The target is a putative gamma-glutamylcyclotransferase from Chloroflexota, or possibly one domain of it.

Target sequence: MFNILFTYGTLQYPDVQQAVFGRVTQMTPDILDGFIKEQIVLGDNSYPIIRQNPKTFVIGKRMQVTPEELVLIDRYETSAYRRIRVTLRSGLSAWVYCE

The starting design is a 94-residue minibinder: QRRRLSFEELAGLMAESLSPDQRRDARRFLREFRRASSPQEKFQAFIRFEDRFLARALRRGESAADIKRFLRRMKHFFKELLTEAVLEVDEGEQ

A model of the two together, with the target as the first chain:
């Protein structure tokens, strides 16, 4: 059983995927309308996060993940973010991590 | 070609915001992270750090809001540490 996850940050790196859920998966470019990508500043570093904004969109990639993999990805992404369901420009329903 | 300096620079920034007890937990994490032979073990080292910190904070009665804020900050530093570690391996080693 697979879910679609839309990612716009470091989870796009194959090596990060390997570290987090133990495999590298194919990713397809896609767009999430109605959101804006912003940077959260922590010390000298910044990290992307998205929030709703009807005037803009976020470029990223979608990938298929299992429910078990989503548990691992939640441990990588969440504590600072929440996961919601969205419809991508492709028309596909997907999970995304946002603020 | 990449040096461990970016790892140590990020670790240093993480440590600047820590109490003495938190620093002890962080040093254990960084040791485990550095010794880990695979990227998956590096990720698991951080999971253990989160679990250890949470258990201690709950025992001491720290507020849920403060615990969550701290773990969010540490998660962002961890994501940078992991990304640098895996990208440096790809660039500088075979």
């Amino acid at each position: 059983m697979f879910n679609i996850l839309f990612t716009y940050g470091t989870l796009q790196y194959p090596d990060v995927q390997q570290a987090v859920f133990g495999r590298v998966t194919q990713m397809t470019p896609d767009i999430l309308d109605g959101f804006i990508k912003e940077q959260i500043v922590l010390g000298d570093n910044s990290y992307p996060i998205i929030r709703q904004n009807p005037k803009t969109f976020v470029i990223g990639k979608r990938m298929q993940v299992t429910p078990e993999e989503l548990v691992l990805i939640d441990r990588y992404e969440t504590s600072a973010y929440r996961r919601i369901r969205v419809t991508l420009r492709s028309g596909l329903s997907a999970w995304v991590y946002c603020e | 070609q990449r040096r461990r300096l970016s790892f140590e620079e990020l670790a240093g920034l993480m440590a600047e915001s820590l109490s003495p007890d938190q620093r002890r937990d962080a040093r254990r994490f960084l040791r485990e992270f550095r010794r880990a032979s695979s990227p998956q073990e590096k990720f698991q080292a951080f999971i253990r750090f989160e679990d250890r910190f949470l258990a201690r904070a709950l025992r001491r009665g720290e507020s849920a809001a403060d615990i969550k804020r701290f773990l969010r900050r540490m998660k962002h530093f961890f994501k940078e540490l992991l990304t640098e570690a895996v990208l440096e391996v790809d660039e500088g080693e075979q």

The target's site combines a helical surface, including A19, V20, R75 and Y76, with strand residues such as L42 and Y47. The binder meets it mainly through its third and fourth helices. All structures and binding outcomes here are computed predictions, not measurements. Replacements always refer to the binder, and each variant is built from, and compared with, the best design so far.

Binder H76 lies against target L42, Y47 and Y81, K79 forms a salt bridge with target E77, and D90 sits near the like-charged target D15. What is the net predicted effect of H76Y/K79V/D90F?

Result: A large gain, and all three are kept. The binder shifts, its Y76 hydrogen-bonds to target Y81 and the P48 backbone, and its V79 nestles among target T10, Y13, V16, Y47 and Y76. Binder F90 has no steady contact in this model. Better nonpolar burial and relief of charge repulsion may both contribute.

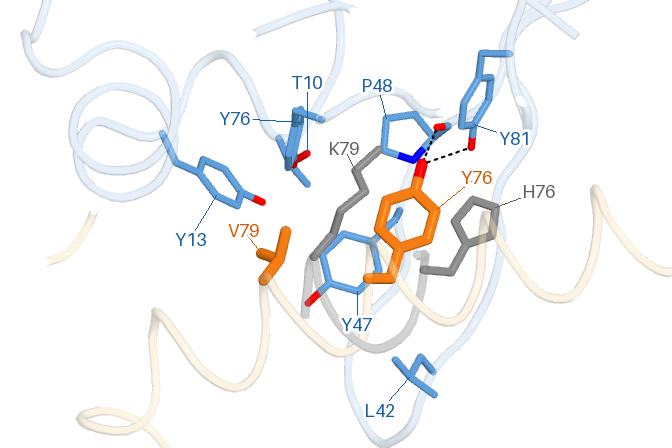
H76Y/K79V near target Y13, Y47 and Y76, with old side chains gray, new ones orange and target residues blue. Here and below, any dashes link polar atoms that lie close in one sampled model; only those that persist from model to model count as bonds in the text.

Binder R69 has no steady partner, while R72 rests against target I49 and Y81. True or false: R69E/R72L boosts predicted affinity.

Result: True, and both are carried forward. In a shifted pose, binder L72 meets target L42, Y47, A80 and Y81, while E69 grazes target L42. Leucine plausibly suits this nonpolar patch better than arginine.

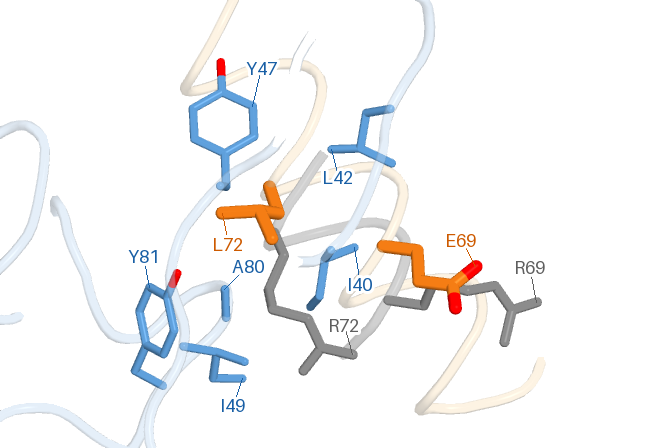
R69E/R72L near target L42, Y47 and Y81.

Binder P20 is away from the interface, and E50 now only brushes target R75. Does P20E/E50R hurt predicted binding?

Result: No, it is essentially unchanged, and neither is kept. Binder E20 finds no partner. Binder R50 hydrogen-bonds to the backbone of target R75 but brings like charges together, effects that may cancel.

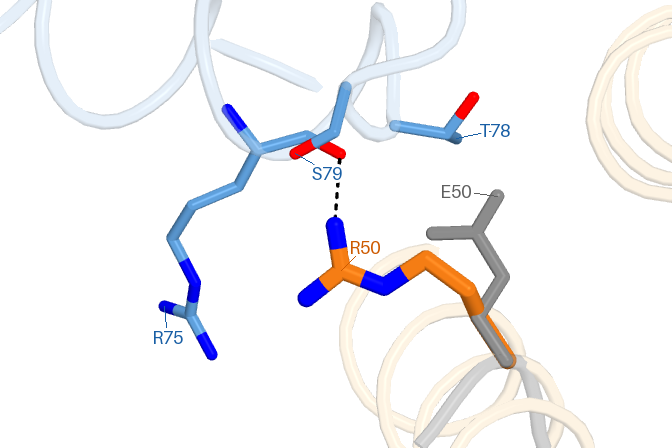
E50R near target R75, T78 and S79.

Binder L13 makes no lasting target contact, and K68 touches target A80. What does L13K/K68R do to predicted binding?

Result: It strengthens it, and both join the best design so far. Binder R68 still touches target A80 and adds a salt bridge to target E99. That bridge is the likelier cause, since binder K13 stays out of contact.

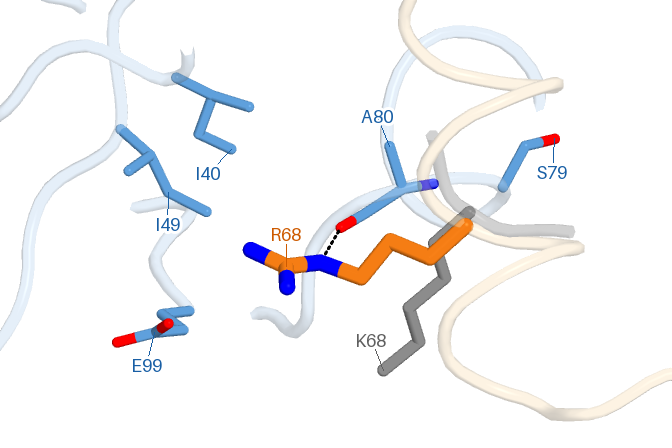
K68R near target A80 and E99.

Binder Q44 grazes target L72, while K75 lies along target Y76 and pairs with target E77. Say whether Q44L/K75R raises predicted binding.

Result: It doesn't; it lowers it, so both are dropped. Binder L44 has no partner, while R75 keeps lysine's contacts and hydrogen-bonds to target Y81. Contacts with target T10, Y13 and D15 disappear elsewhere, perhaps outweighing that bond.

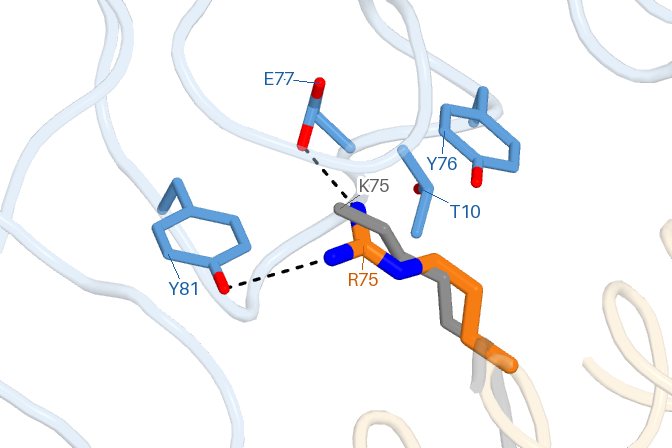
K75R near target Y76, E77 and Y81.

Binder Y76 now rests against target T10 and Y47, and L87 against target Y13. What net change is predicted for Y76R/L87I?

Result: No real change, and neither is adopted. Binder R76 stays against target Y47 and hydrogen-bonds to target N45, while I87 only skims target Y13. The new bond may offset lost packing.

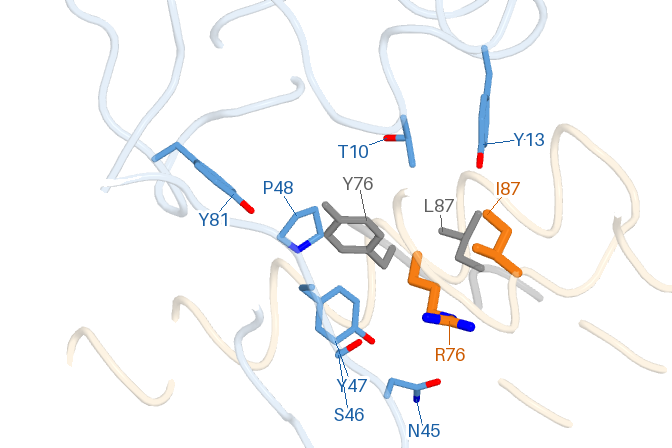
Y76R/L87I near target Y13, N45 and Y47.

Binder F43 spans target A19, V20, R75 and Y76, R68 pairs with target E99, and V79 sits among target T10, Y13, V16 and Y76. True or false: F43T/R68H/V79Y increases predicted affinity.

Result: False; it falls sharply, and the variant is discarded. No reliable binding arrangement emerges. Threonine may leave a gap, histidine may forfeit the salt bridge, and tyrosine may crowd valine's niche.

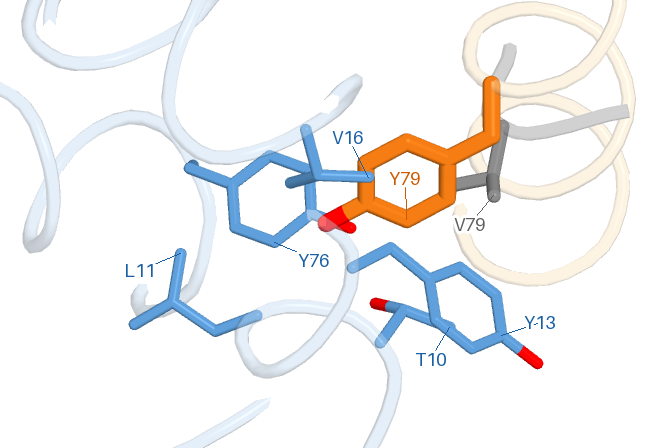
V79Y laid onto the earlier design's pose, near target Y13, V16 and Y76.

Binder R68 bridges to target E99, and T83 touches target D15. Does R68K/T83P harm predicted binding?

Result: Yes, so both are dropped. Binder K68 lacks the bridge, and P83 hardly reaches target D15. Proline may also disturb the helix, which would fit binder L87 and F90 losing contacts farther along.

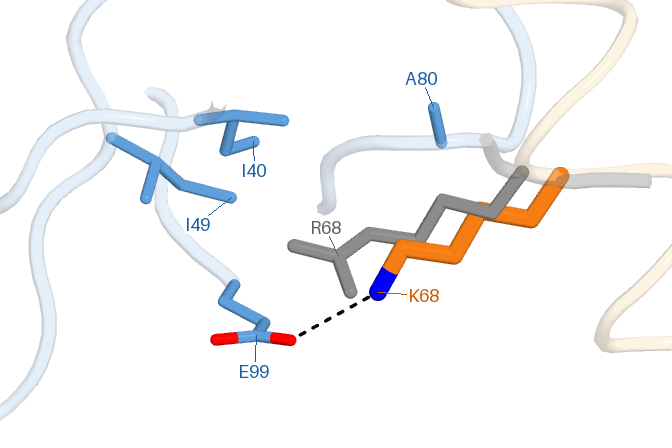
R68K near target A80 and E99.

Binder L71 leans on target S79, and F78 on target Y76. What does L71E/F78E do to modelled binding?

Result: It weakens it greatly, and neither is kept. Binder E71 hydrogen-bonds to the target's S79 backbone and E78 still meets target Y76, but the binder moves and its V79 leaves target V16. Partly burying two carboxylates is probably costly.

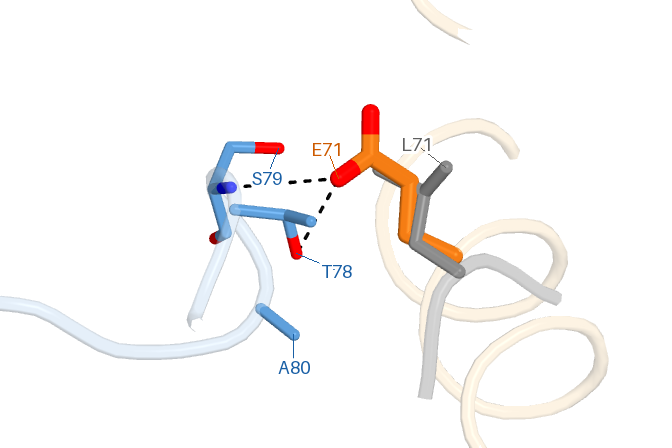
L71E near target T78, S79 and A80.

Binder F43 covers target A19, V20, R75 and Y76, R73 brushes target Y47, and Y76 contacts target T10 and Y47. Say whether F43L/R73L/Y76F improves predicted binding.

Result: It doesn't; it lowers it steeply, and all are rejected. In a shifted pose, binder L73 gains target L42, but L43 loses target R75 and Y76, and F76 loses target T10. Leucine may be too small to replace the ring at 43.

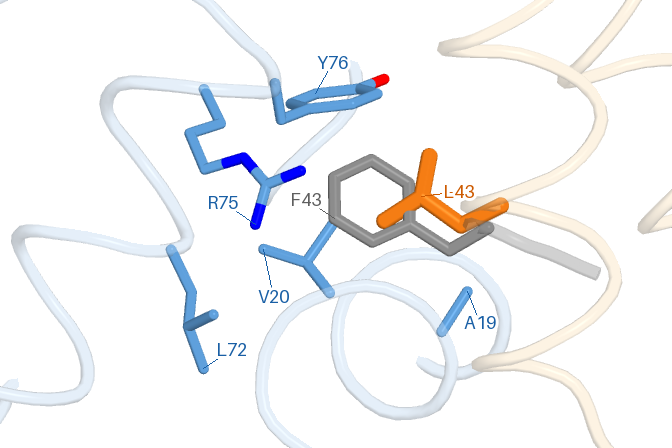
F43L near target A19, V20, R75 and Y76.

Binder Q40 sits against target G22, and Y76 against target T10 and Y47. What is the expected net effect of Q40L/Y76Q?

Result: A loss, so neither is retained. Binder L40 only skims target Q18, A19 and V20, and Q76 keeps just target Y47. Both sites seem to fit more loosely.

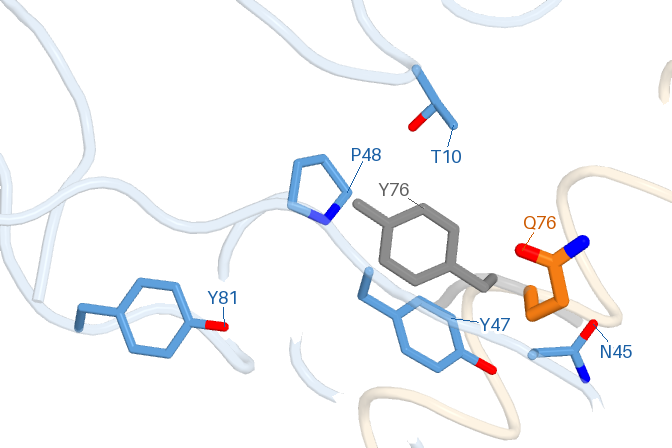
Y76Q near target T10 and Y47.

Binder D51 forms a salt bridge with target R75, and Y76 touches target T10 and Y47. True or false: D51I/Y76F boosts computed affinity.

Result: False; it goes down, and both are dropped. Binder I51 contacts nothing steadily, while F76 meets target N45 and Y47. The lost charge pair is a plausible cause, though the missing hydroxyl may matter too.

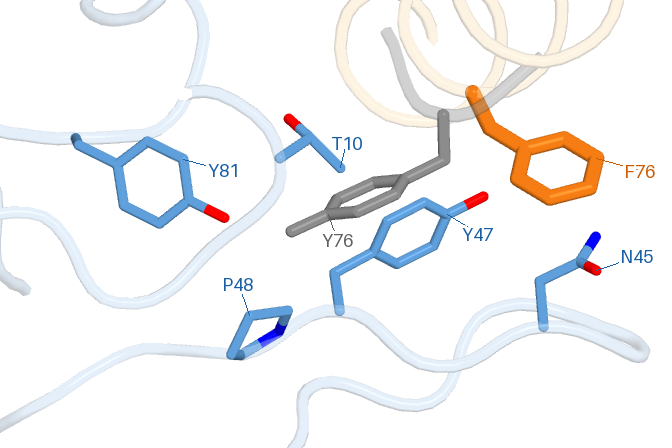
Y76F near target T10, N45 and Y47.

Binder I47 rests on target R75, K75 pairs with target E77, and V79 fills the niche by target Y13 and V16. Does I47V/K75I/V79S hurt predicted binding?

Result: Yes, severely, and none is kept. The model cannot place the binder reliably. Smaller side chains at 47 and 79 probably sacrifice packing, and isoleucine cannot make a salt bridge.

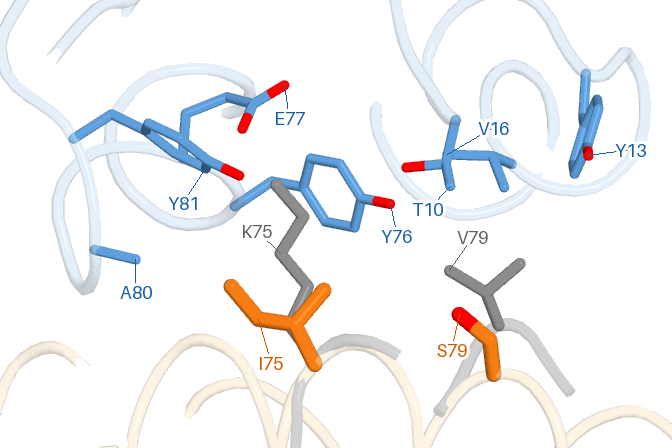
K75I/V79S laid onto the earlier design's pose, near target Y13, V16 and E77.

Binder Y76 contacts target T10 and Y47, while E93 has no steady partner. What does Y76R/E93Q do to predicted binding?

Result: Nothing notable, and the best design so far stands. Binder Q93 stays free, and R76 again meets target Y47 and hydrogen-bonds to target N45. Arginine appears to be a workable substitute here.

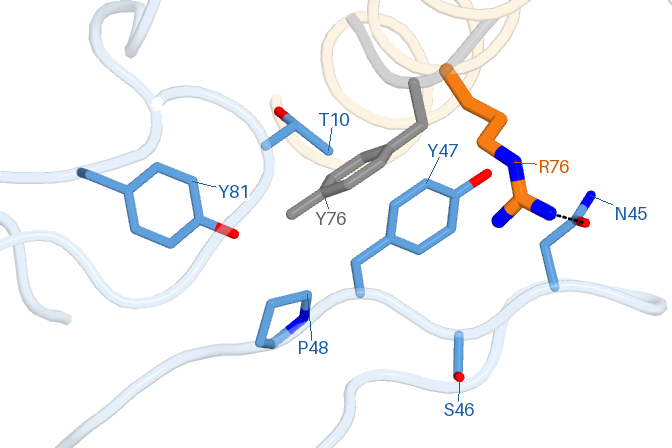
Y76R near target N45 and Y47.

Binder I47 lies against target R75, and L82 against target V16 and A19. Say whether I47E/L82Y raises predicted binding.

Result: It doesn't; it lowers it drastically, and both are discarded. With no trustworthy complex, contacts cannot explain why. Tyrosine may be too bulky for leucine's place, and glutamate may lose isoleucine's nonpolar fit.

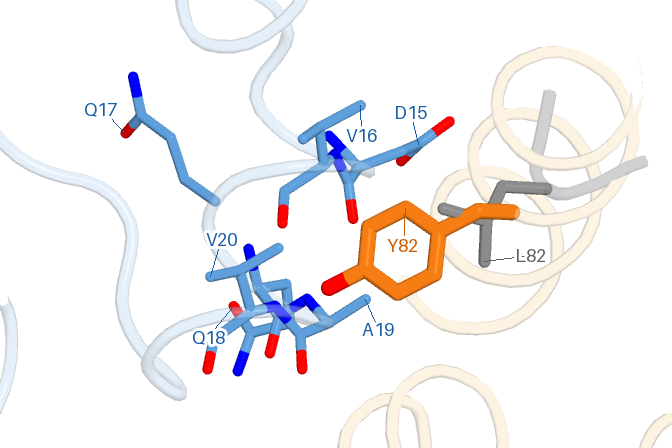
L82Y laid onto the earlier design's pose, near target V16 and A19.

Binder F43, V79 and L82 together cover target V16, A19, V20, Y76 and their neighbors. What is the net predicted effect of F43L/V79A/L82S?

Result: A large loss, and none is adopted. Binder L43 touches only target L72, A79 only target Y76, and S82 scarcely reaches target A19. Shrinking all three probably hollows out the hydrophobic center.

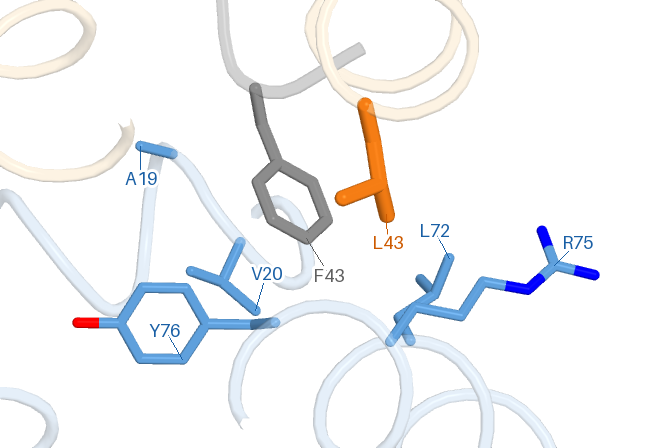
F43L near target A19, V20 and L72.

Binder Q40 touches target G22, L71 meets target S79, and L82 covers target V16 and A19. True or false: Q40N/L71I/L82K lifts predicted affinity.

Result: False; it plunges, and the variant is set aside. No dependable binding position is found. A charged lysine against nonpolar target residues is one suspect, though the replacements cannot be separated.

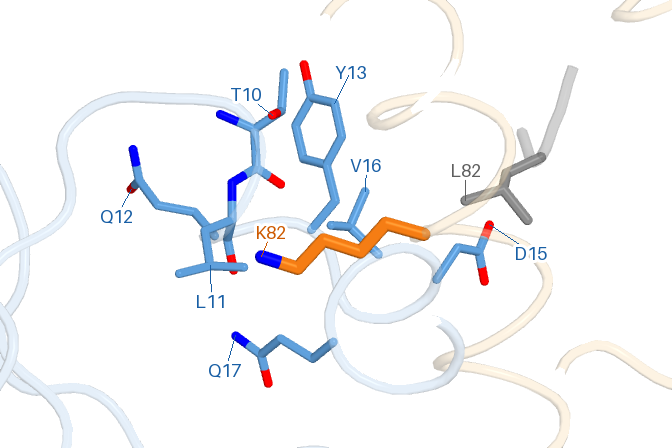
L82K laid onto the earlier design's pose, near target D15 and V16.

Binder Y76 lies against target T10 and Y47, and F78 against target Y76. Does Y76T/F78G hurt modelled binding?

Result: Yes, badly, so both are dropped. The binder shifts, its T76 reaches only target N45, its G78 loses contact, and its V79 leaves target Y13 and V16. Removing both rings likely strips away support, and glycine may loosen the helix.

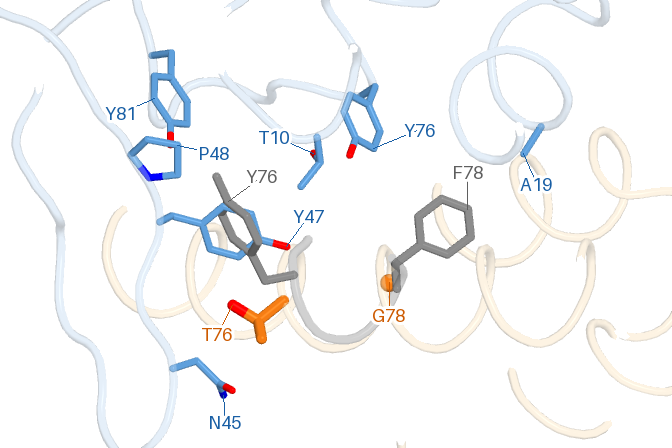
Y76T/F78G near target T10, N45, Y47 and Y76.

Binder P39 rests against target Q18 and A19, and Q40 against target G22. What does P39I/Q40F do to predicted binding?

Result: It weakens it greatly, and neither is kept. No credible complex is modelled, so the cause is uncertain. Bulkier side chains may not fit this close approach to the target.

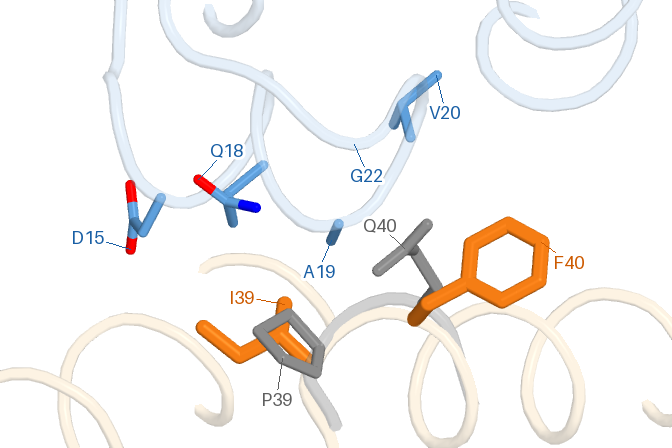
P39I/Q40F near target Q18, A19 and G22.

The best design overall carries L13K/K68R/R69E/R72L/H76Y/K79V/D90F. It is predicted to bind far better than the start, with a confidently modelled interface.

Final sequence: QRRRLSFEELAGKMAESLSPDQRRDARRFLREFRRASSPQEKFQAFIRFEDRFLARALRRGESAADIREFLLRMKYFFVELLTEAVLEVFEGEQ

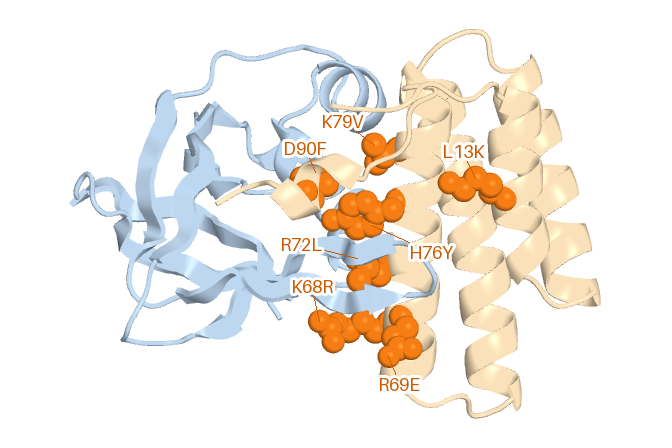
The whole final complex, with the target pale blue, the binder pale orange and side chains that differ from the start as orange spheres.

Since replacements came in groups, the role of each position is an inference. The predictions favor a hydrophobic center on the binder: a compact V79 among target T10, Y13, V16 and Y76, L82 over target V16 and A19, and aromatic F43 and F78 against target Y76. Binder L72 suits the patch at target Y47, A80 and Y81, and F90 ends up against target T10, Y13 and P48. At binder position 76, a large side chain that can hydrogen-bond fares best, either tyrosine or arginine.

Around that center, the predictions favor complementary charges: binder D51 with target R75, K75 with target E77, and R68 with target E99. They weigh against shrinking the central side chains or giving them a charge, adding bulk at binder positions 39, 40, 79 or 82, and placing proline or glycine within the fourth helix.